# Nanobody variants against a plastocyanin-like protein

Target, the copper-binding plastocyanin-like protein of Haloferax mediterranei: MLTRRQALVRGVTASLFSSIAGCTATSRTPKQRTVRMTDDLRFEPETLRVSTDTTVVWENPTSASHTVTAIMERIPENATYFASGDFDSEREARNHSNKGLIRPDETYTHRFRESGTYDYVCLPHEQSRMAGTIVVDAGETK

Starting nanobody, numbered sequentially rather than by an antibody scheme: QVQLQESGGGLVQAGGSLRLSCAASGSISNAIFVGWYRQAPGKQREFVAISDDGGAAYAGSVKGRFTISRDNAKNTVYLQMNSLEPEDTAVYYCNVYLGGQFYWGQGTQVTVSA

Predicted starting complex, target first:
Amino acid sequence: MLTRRQALVRGVTASLFSSIAGCTATSRTPKQRTVRMTDDLRFEPETLRVSTDTTVVWENPTSASHTVTAIMERIPENATYFASGDFDSEREARNHSNKGLIRPDETYTHRFRESGTYDYVCLPHEQSRMAGTIVVDAGETK
Amino acid sequence: QVQLQESGGGLVQAGGSLRLSCAASGSISNAIFVGWYRQAPGKQREFVAISDDGGAAYAGSVKGRFTISRDNAKNTVYLQMNSLEPEDTAVYYCNVYLGGQFYWGQGTQVTVSA
Repeated sequence: MLTRRQALVRGVTASLFSSIAGCTATSRTPKQRTVRMTDDLRFEPETLRVSTDTTVVWENPTSASHTVTAIMERIPENATYFASGDFDSEREARNHSNKGLIRPDETYTHRFRESGTYDYVCLPHEQSRMAGTIVVDAGETK
Repeated sequence: QVQLQESGGGLVQAGGSLRLSCAASGSISNAIFVGWYRQAPGKQREFVAISDDGGAAYAGSVKGRFTISRDNAKNTVYLQMNSLEPEDTAVYYCNVYLGGQFYWGQGTQVTVSA
């Protein structure tokens, strides 16, 4: 014969505070950030700062095809190489770059686990200086 | 090494057409990308068109008016330019992506008079 408020009302201030936090409960997705490719052949933002374990999504809303191709000498030594087309090396990405194309309205994603600086280019538009940088900072759990 | 030579530029009135050619000194059948860029007086070189085996893409200012193509048997890249406007006046450069790097032509002048 306990009322609905028996337990919650007795701890009411903490429960109401928790309910307020619960009412604002937006499902926390894993950290995700977006880089957009642009009609003027840029990555926007050109430099993106994220924490470790952030997933970056590259979106191509343009009418051109692009790539995201990491420069091997310009990523941390212990990092996993990344390129659209899921190549294991810069050499393979460059030699088969048609298989790495992110076509209009497509995306490419990569999860950054290691802190450091990661430079990358768009191969078809490299000569137009279409390049970007991801800066991965150590997470808050240090 | 491949060398590229553009031709077909010249003076044309607004609304006219030109076809640019880019002849390669060797085979381009393995070129992953072929493309055209242009540089107007006092401006930086800008993207015009690119083609791969999946299709072609164009700068917004030329889309619907320009068409890139290539003929691998002739080792030649083309740019068909229709409905030309004075703002299309520039030096046009072709390039190809072959063996992991880009090769550039010397450029051909296109002048569109009002």

However plausible, all structures and binding effects described here are computed, not measured.

## 1. F33Y/F102Y

Binder F33 (CDR1) rests against target S97, L101 and P124, and binder F102 (CDR3) against target L123, P124 and Q127. The F33Y/F102Y mutant, modelled with the target, is seemingly a weaker binder than the starting design, which remains the incumbent. No reliable pose emerges. The added hydroxyls may be awkward to bury, but neither can be singled out.

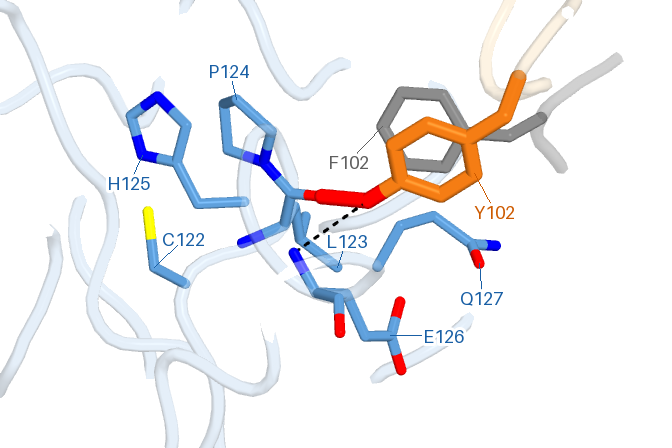
F102Y near target L123, P124 and Q127, with the old side chain gray, the new one orange and target residues blue. These views use one predicted model apiece and draw its polar contacts as dashes; a bond that most other predictions lack is treated as absent in the text.

## 2. I50E

Binder I50 (CDR2) lies against target P124. With I50E in place, the binder is predicted to fall far short of the incumbent. Its placement is uncertain, but a carboxylate probably suits the nonpolar proline ring poorly.

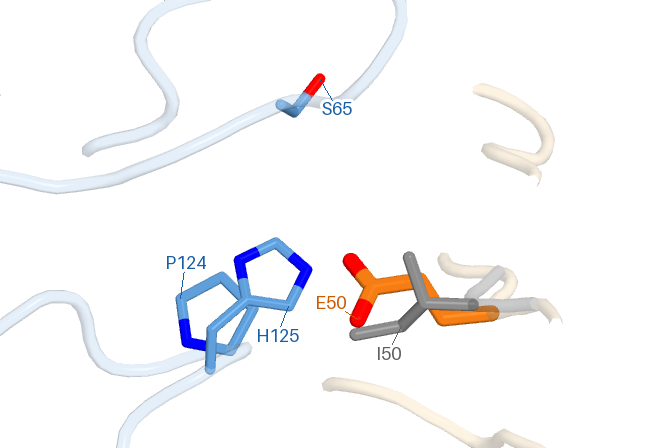
I50E, laid onto the earlier pose, near target S65, P124 and H125.

## 3. D52Q/G100E/F102T

Binder D52 (CDR2) touches target L101 and forms a salt bridge with R103. In CDR3, G100 grazes target R94 and N95, and F102 covers target L123, P124 and Q127. Given all three changes, the binder is expected to bind far worse. The model settles on no pose. Losing the charge pair or the aromatic ring could be responsible, as could the new glutamate.

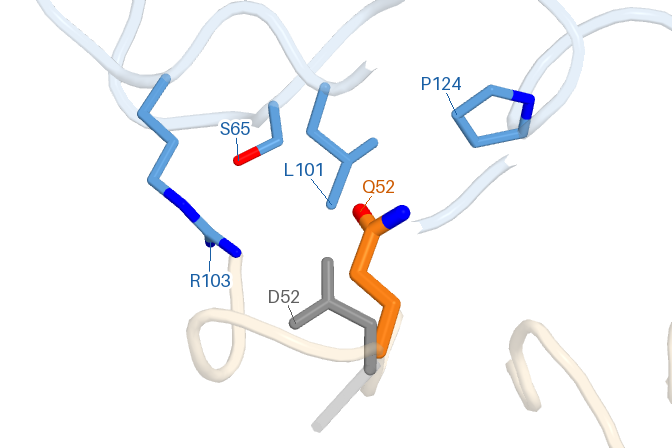
D52Q, laid onto the earlier pose, near target S65, L101, R103 and P124.

## 4. G100S

Binder G100 has only marginal contact with target R94 and N95. Predicted binding deteriorates with G100S, and the starting design stays. Without a dependable pose, there are no contacts to explain why.

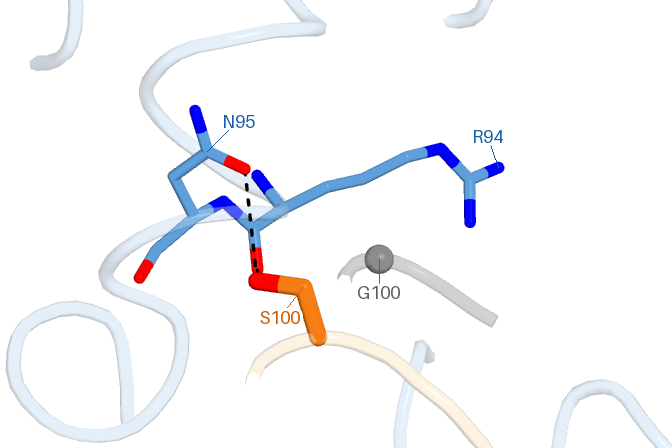
G100S beside target R94 and N95.

## 5. D52I/G100S

These changes replace binder D52, which meets target L101 and R103, and binder G100, at the edge of target R94 and N95. The modelled D52I/G100S mutant is seemingly a stronger binder and becomes the incumbent.

I52 gives up the salt bridge and nestles against target S65, L101 and P124, while S100 touches target R94 and hydrogen-bonds to N95. Binder Y37 gains target Q127, though binder F33 and F102 lose target L101 and P124, respectively. Since G100S alone fares worse, D52I makes the difference here, perhaps by filling a largely nonpolar patch in this pose.

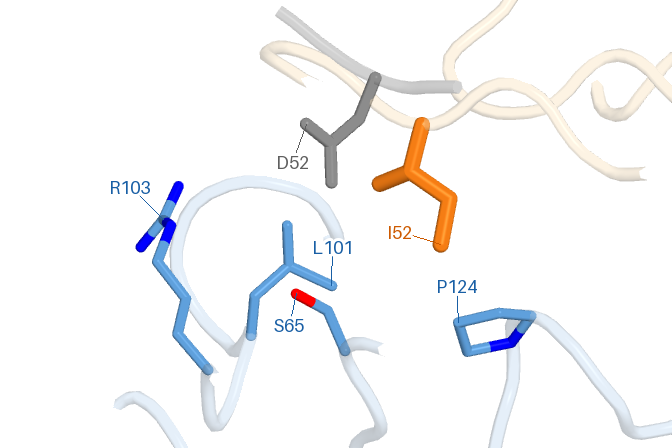
D52I among target S65, L101, R103 and P124.

## 6. I52D/G54A/F102H

Binder I52 contacts target S65, L101 and P124, binder G54 (CDR2) has no lasting partner, and binder F102 leans on target Q127. With I52D/G54A/F102H in place, the binder is predicted to outbind the incumbent, and all three changes are carried forward alongside S100.

The pose shifts. The restored D52 now touches target A64 and hydrogen-bonds to the side chain and backbone of S65. A54 meets target P104, and H102 rests on target P124 and hydrogen-bonds to its backbone. In CDR1, I32 trades target S97 for L101, and F33 trades target L123 for S65 and H125. The new seating may be what lets aspartate serve well, although this mutant cannot apportion the credit.

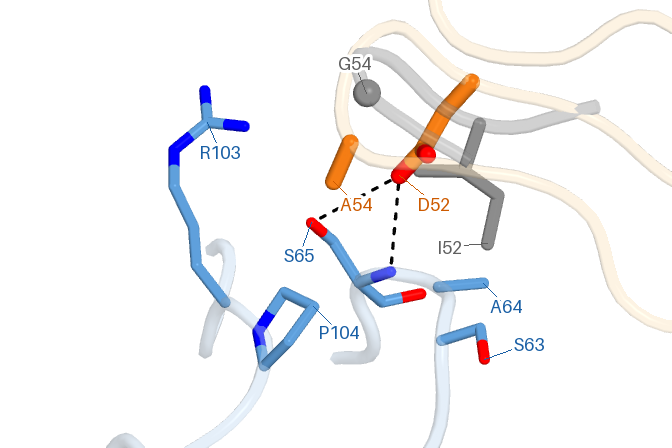
I52D and G54A, with the old binder laid onto the new pose, near target S63, A64, S65, R103 and P104.

## 7. A54G

The methyl group of binder A54 sits against target P104. If the binder is given A54G, it is expected to bind far worse, so alanine stays. G54 merely brushes target R103, and the recent CDR1 contacts with target L101, S65 and H125 disappear. A side chain here probably steadies the shifted pose, both by touching the proline and by making the loop less flexible.

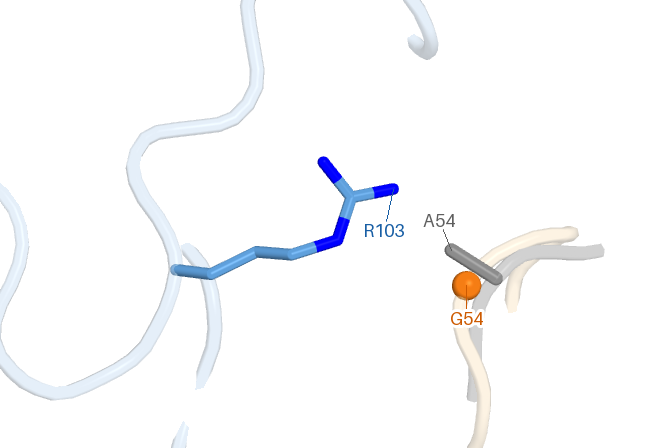
A54G near target R103, with the old binder laid onto the new pose.

## 8. A57I

Binder A57 (CDR2) scarcely reaches target D39. Computed binding improves greatly with A57I, and this mutant becomes the incumbent. I57 contacts target D39, L41, T62 and A64. The larger, branched side chain apparently fills space that alanine leaves empty, burying nonpolar surface.

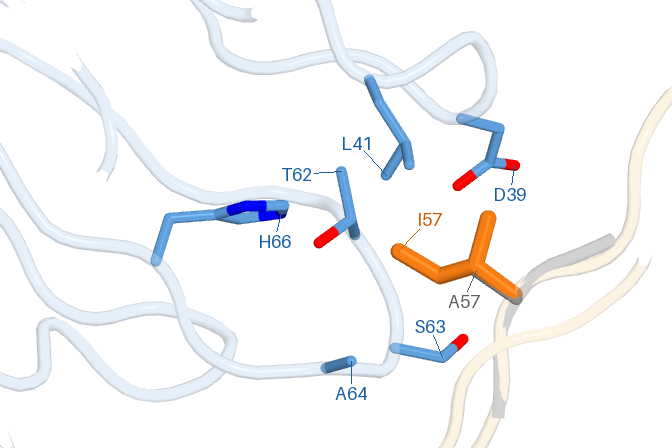
A57I among target D39, L41, T62, S63, A64 and H66.

## 9. D52G/G55K

Binder D52 touches target A64 and hydrogen-bonds to S65, while binder G55 (CDR2) forms a backbone-to-backbone hydrogen bond with target S63. The D52G/G55K mutant is seemingly a far weaker binder in the model. Neither new residue keeps a stable contact, and binder A54, I57 and Y97 lose target P104, T62 and S97, respectively. Removing the carboxylate, or replacing a glycine that may permit a tight turn, could each unseat CDR2.

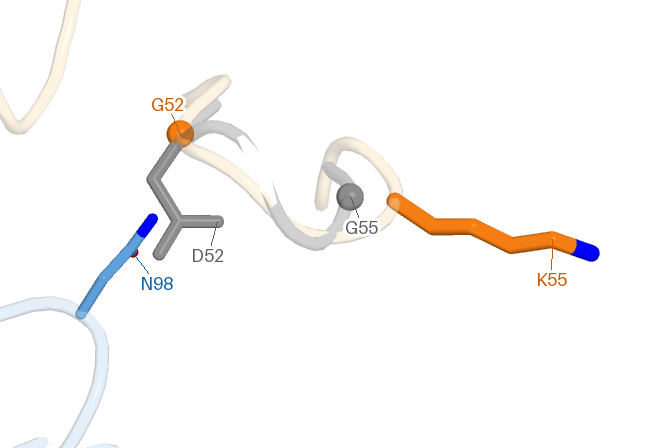
D52G and G55K, with the old binder laid onto the new pose and target N98 drawn.

## 10. Y58F

Binder Y58 (CDR2) only skims target D39. With Y58F in place, the binder is predicted to roughly match the incumbent, which is retained. F58 is just as peripheral, suggesting that the hydroxyl contributes little.

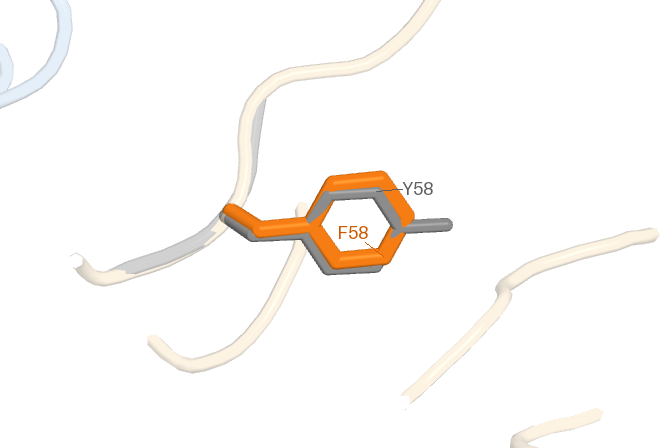
Y58F, with no target residue near enough to be drawn.

## 11. A54Y

Binder A54 contacts target P104. Given A54Y, the binder is expected to bind about as well as before, and the change is not kept. Y54 preserves the P104 contact and both touches and hydrogen-bonds to target R103, but binder D53 loses its salt bridge to that arginine. The gain and loss may cancel, and the site evidently has room for a ring.

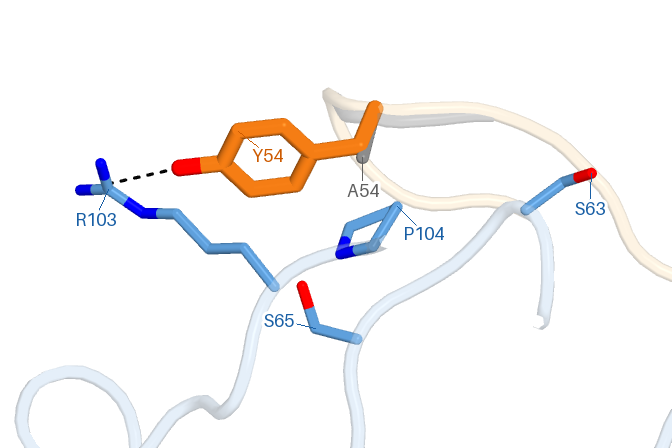
A54Y near target S63, S65, R103 and P104.

## 12. F33Y/A54L/I57L

Binder F33 covers target A64, S65, P124 and H125, binder A54 meets target P104, and binder I57 spans target D39, L41, T62 and A64. Predicted binding deteriorates sharply with F33Y/A54L/I57L.

L54 still reaches target P104, but Y33 keeps only target P124 and H125, and L57 only target D39 and A64. Binder D52 and D53 also lose interactions with target S65 and R103, despite small gains elsewhere. Because position 54 tolerates tyrosine, poorer fit at 33 or 57 is the likelier cause, though neither is tested alone.

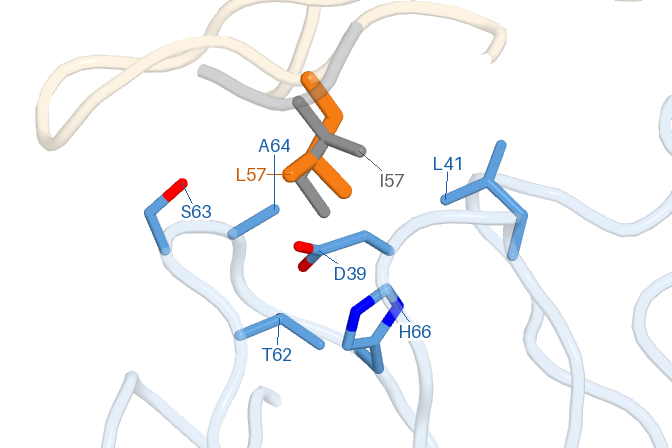
I57L among target D39, L41, T62, S63, A64 and H66.

## 13. D52L/S100Y

Binder D52 hydrogen-bonds to target S65, and binder S100 to target S97 and the backbone of R94. The modelled D52L/S100Y mutant is seemingly a far weaker binder. It has no convincing pose. Leucine cannot reproduce the aspartate's side-chain hydrogen bonds, and tyrosine may crowd the target helix around R94.

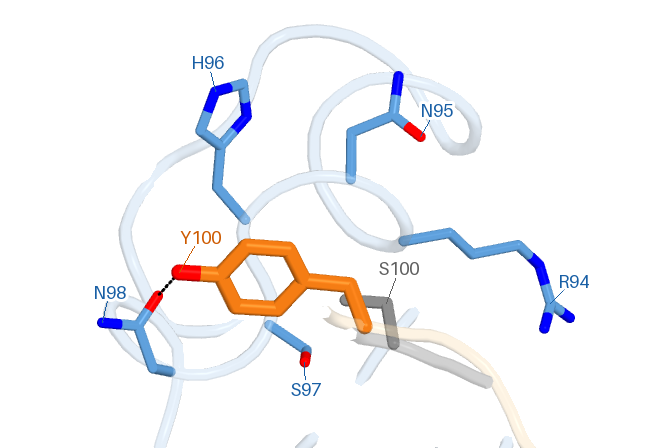
S100Y beside target R94, N95, H96, S97 and N98.

## 14. D52Q/D53W/H102R

Binder D52 engages target A64 and S65, binder D53 pairs with target R103, and binder H102 contacts target P124 and Q127. With D52Q/D53W/H102R in place, the binder is predicted to underperform the incumbent by a wide margin. The complex cannot be placed reliably. Each change puts a larger residue at a polar contact, and any of them could be disruptive.

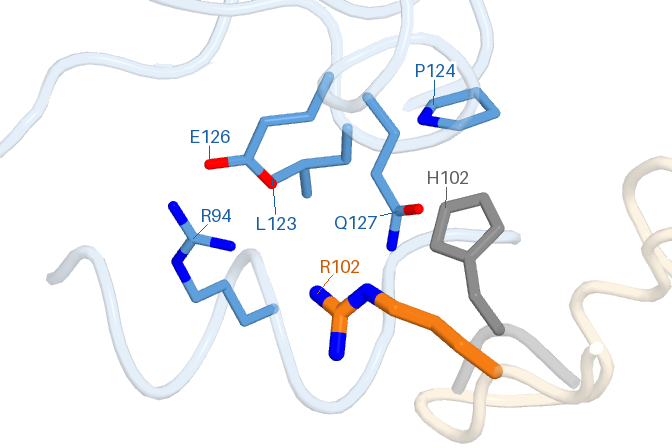
H102R, laid onto the earlier pose, near target R94, L123, P124, E126 and Q127.

## 15. D52N/A56Q

Binder D52 holds target S65 through hydrogen bonds, whereas binder A56 (CDR2) hardly touches target S63. If the binder is given D52N/A56Q, it is expected to bind much worse. N52 only grazes target A64 and S65, and Q56 remains marginal. Binder F33, F47 and I50 lose target A64, D40 and L41, respectively. Asparagine is close to aspartate in size, so the carboxylate itself may matter, although A56Q could contribute.

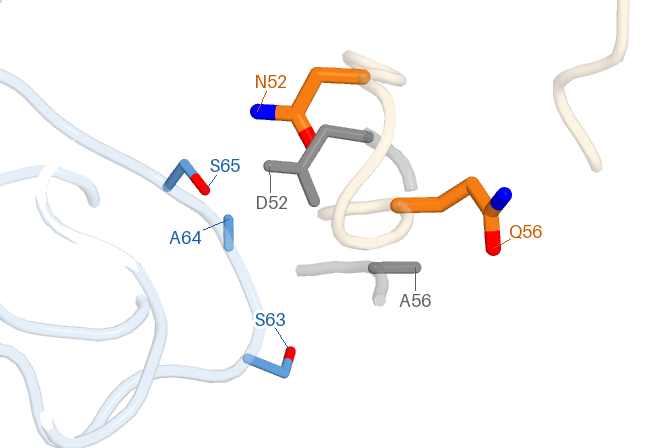
D52N and A56Q near target S63, A64 and S65.

## 16. Y97D

Binder Y97 (CDR3) lies against target S97 and P124 and hydrogen-bonds to the serine. Computed binding falls steeply with Y97D. D97 just brushes target P124, and binder I32, F33 and Y37 lose target L101, A64 and S128, respectively. A short, charged side chain presumably cannot replace either the ring's packing or the hydroxyl's reach.

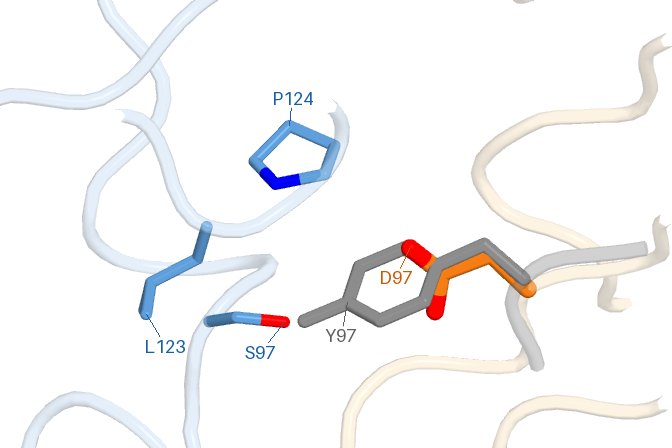
Y97D near target S97, L123 and P124.

## 17. D52L

Binder D52 touches target A64 and hydrogen-bonds to S65. The D52L mutant, modelled with the target, is seemingly a far weaker binder. No trustworthy pose results, so this change alone could account for the outcome of mutant 13. Isoleucine helps here in the earlier pose, but the shifted pose appears to depend on the aspartate's hydrogen bonds.

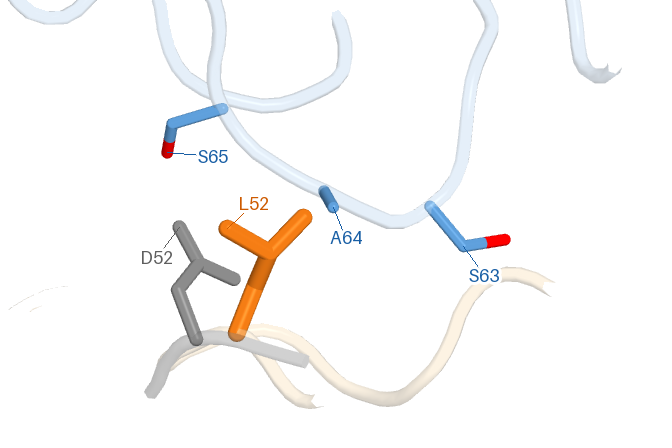
D52L, laid onto the earlier pose, near target S63, A64 and S65.

## What the predictions favor

The best design is mutant 8, which carries G54A/A57I/G100S/F102H and is predicted to bind far better than the starting design, with a confidently modelled interface.

Final sequence: QVQLQESGGGLVQAGGSLRLSCAASGSISNAIFVGWYRQAPGKQREFVAISDDAGAIYAGSVKGRFTISRDNAKNTVYLQMNSLEPEDTAVYYCNVYLGSQHYWGQGTQVTVSA

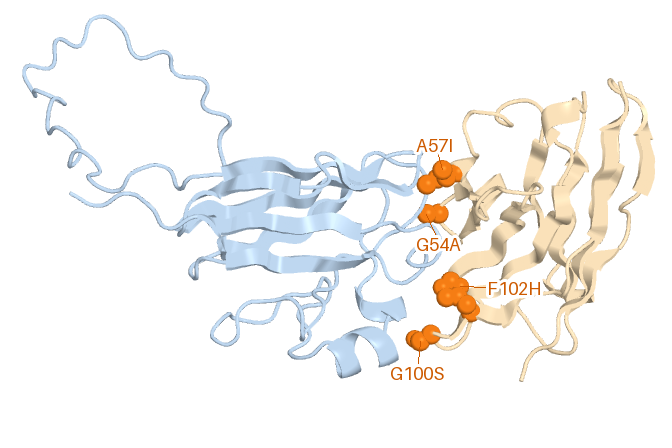
The final complex, with the target pale blue, the binder pale orange and side chains that differ from the start as orange spheres.

The predictions favor a closely fitted CDR2. Binder position 57 does best with isoleucine against target D39, L41, T62 and A64. Position 54 needs a side chain on target P104, and alanine suffices. In the final pose, position 52 favors aspartate for hydrogen bonding to target S65. Binder D53 pairs with target R103 and binder G55 bonds to the backbone of target S63, though neither is varied alone.

Around target P124, the models favor rings: binder F33, Y97 and H102, with the clearest evidence for Y97. Binder S100 offers a small hydrogen-bonding group to target R94 and S97, but appears useful only in combination. In the framework, binder F47 and I50 rest on target L41, while binder Y37, Q44 and W104 hydrogen-bond to target S128, R129 and Q127, respectively.

The predictions argue against acidic residues at binder positions 50 and 97, glycine at 54, and replacing D52 in the final pose. Tyrosine at 33 and leucine at 57 are suspect, though tested only with other changes. Added contacts offer no expected gain when they displace existing ones, as with A54Y.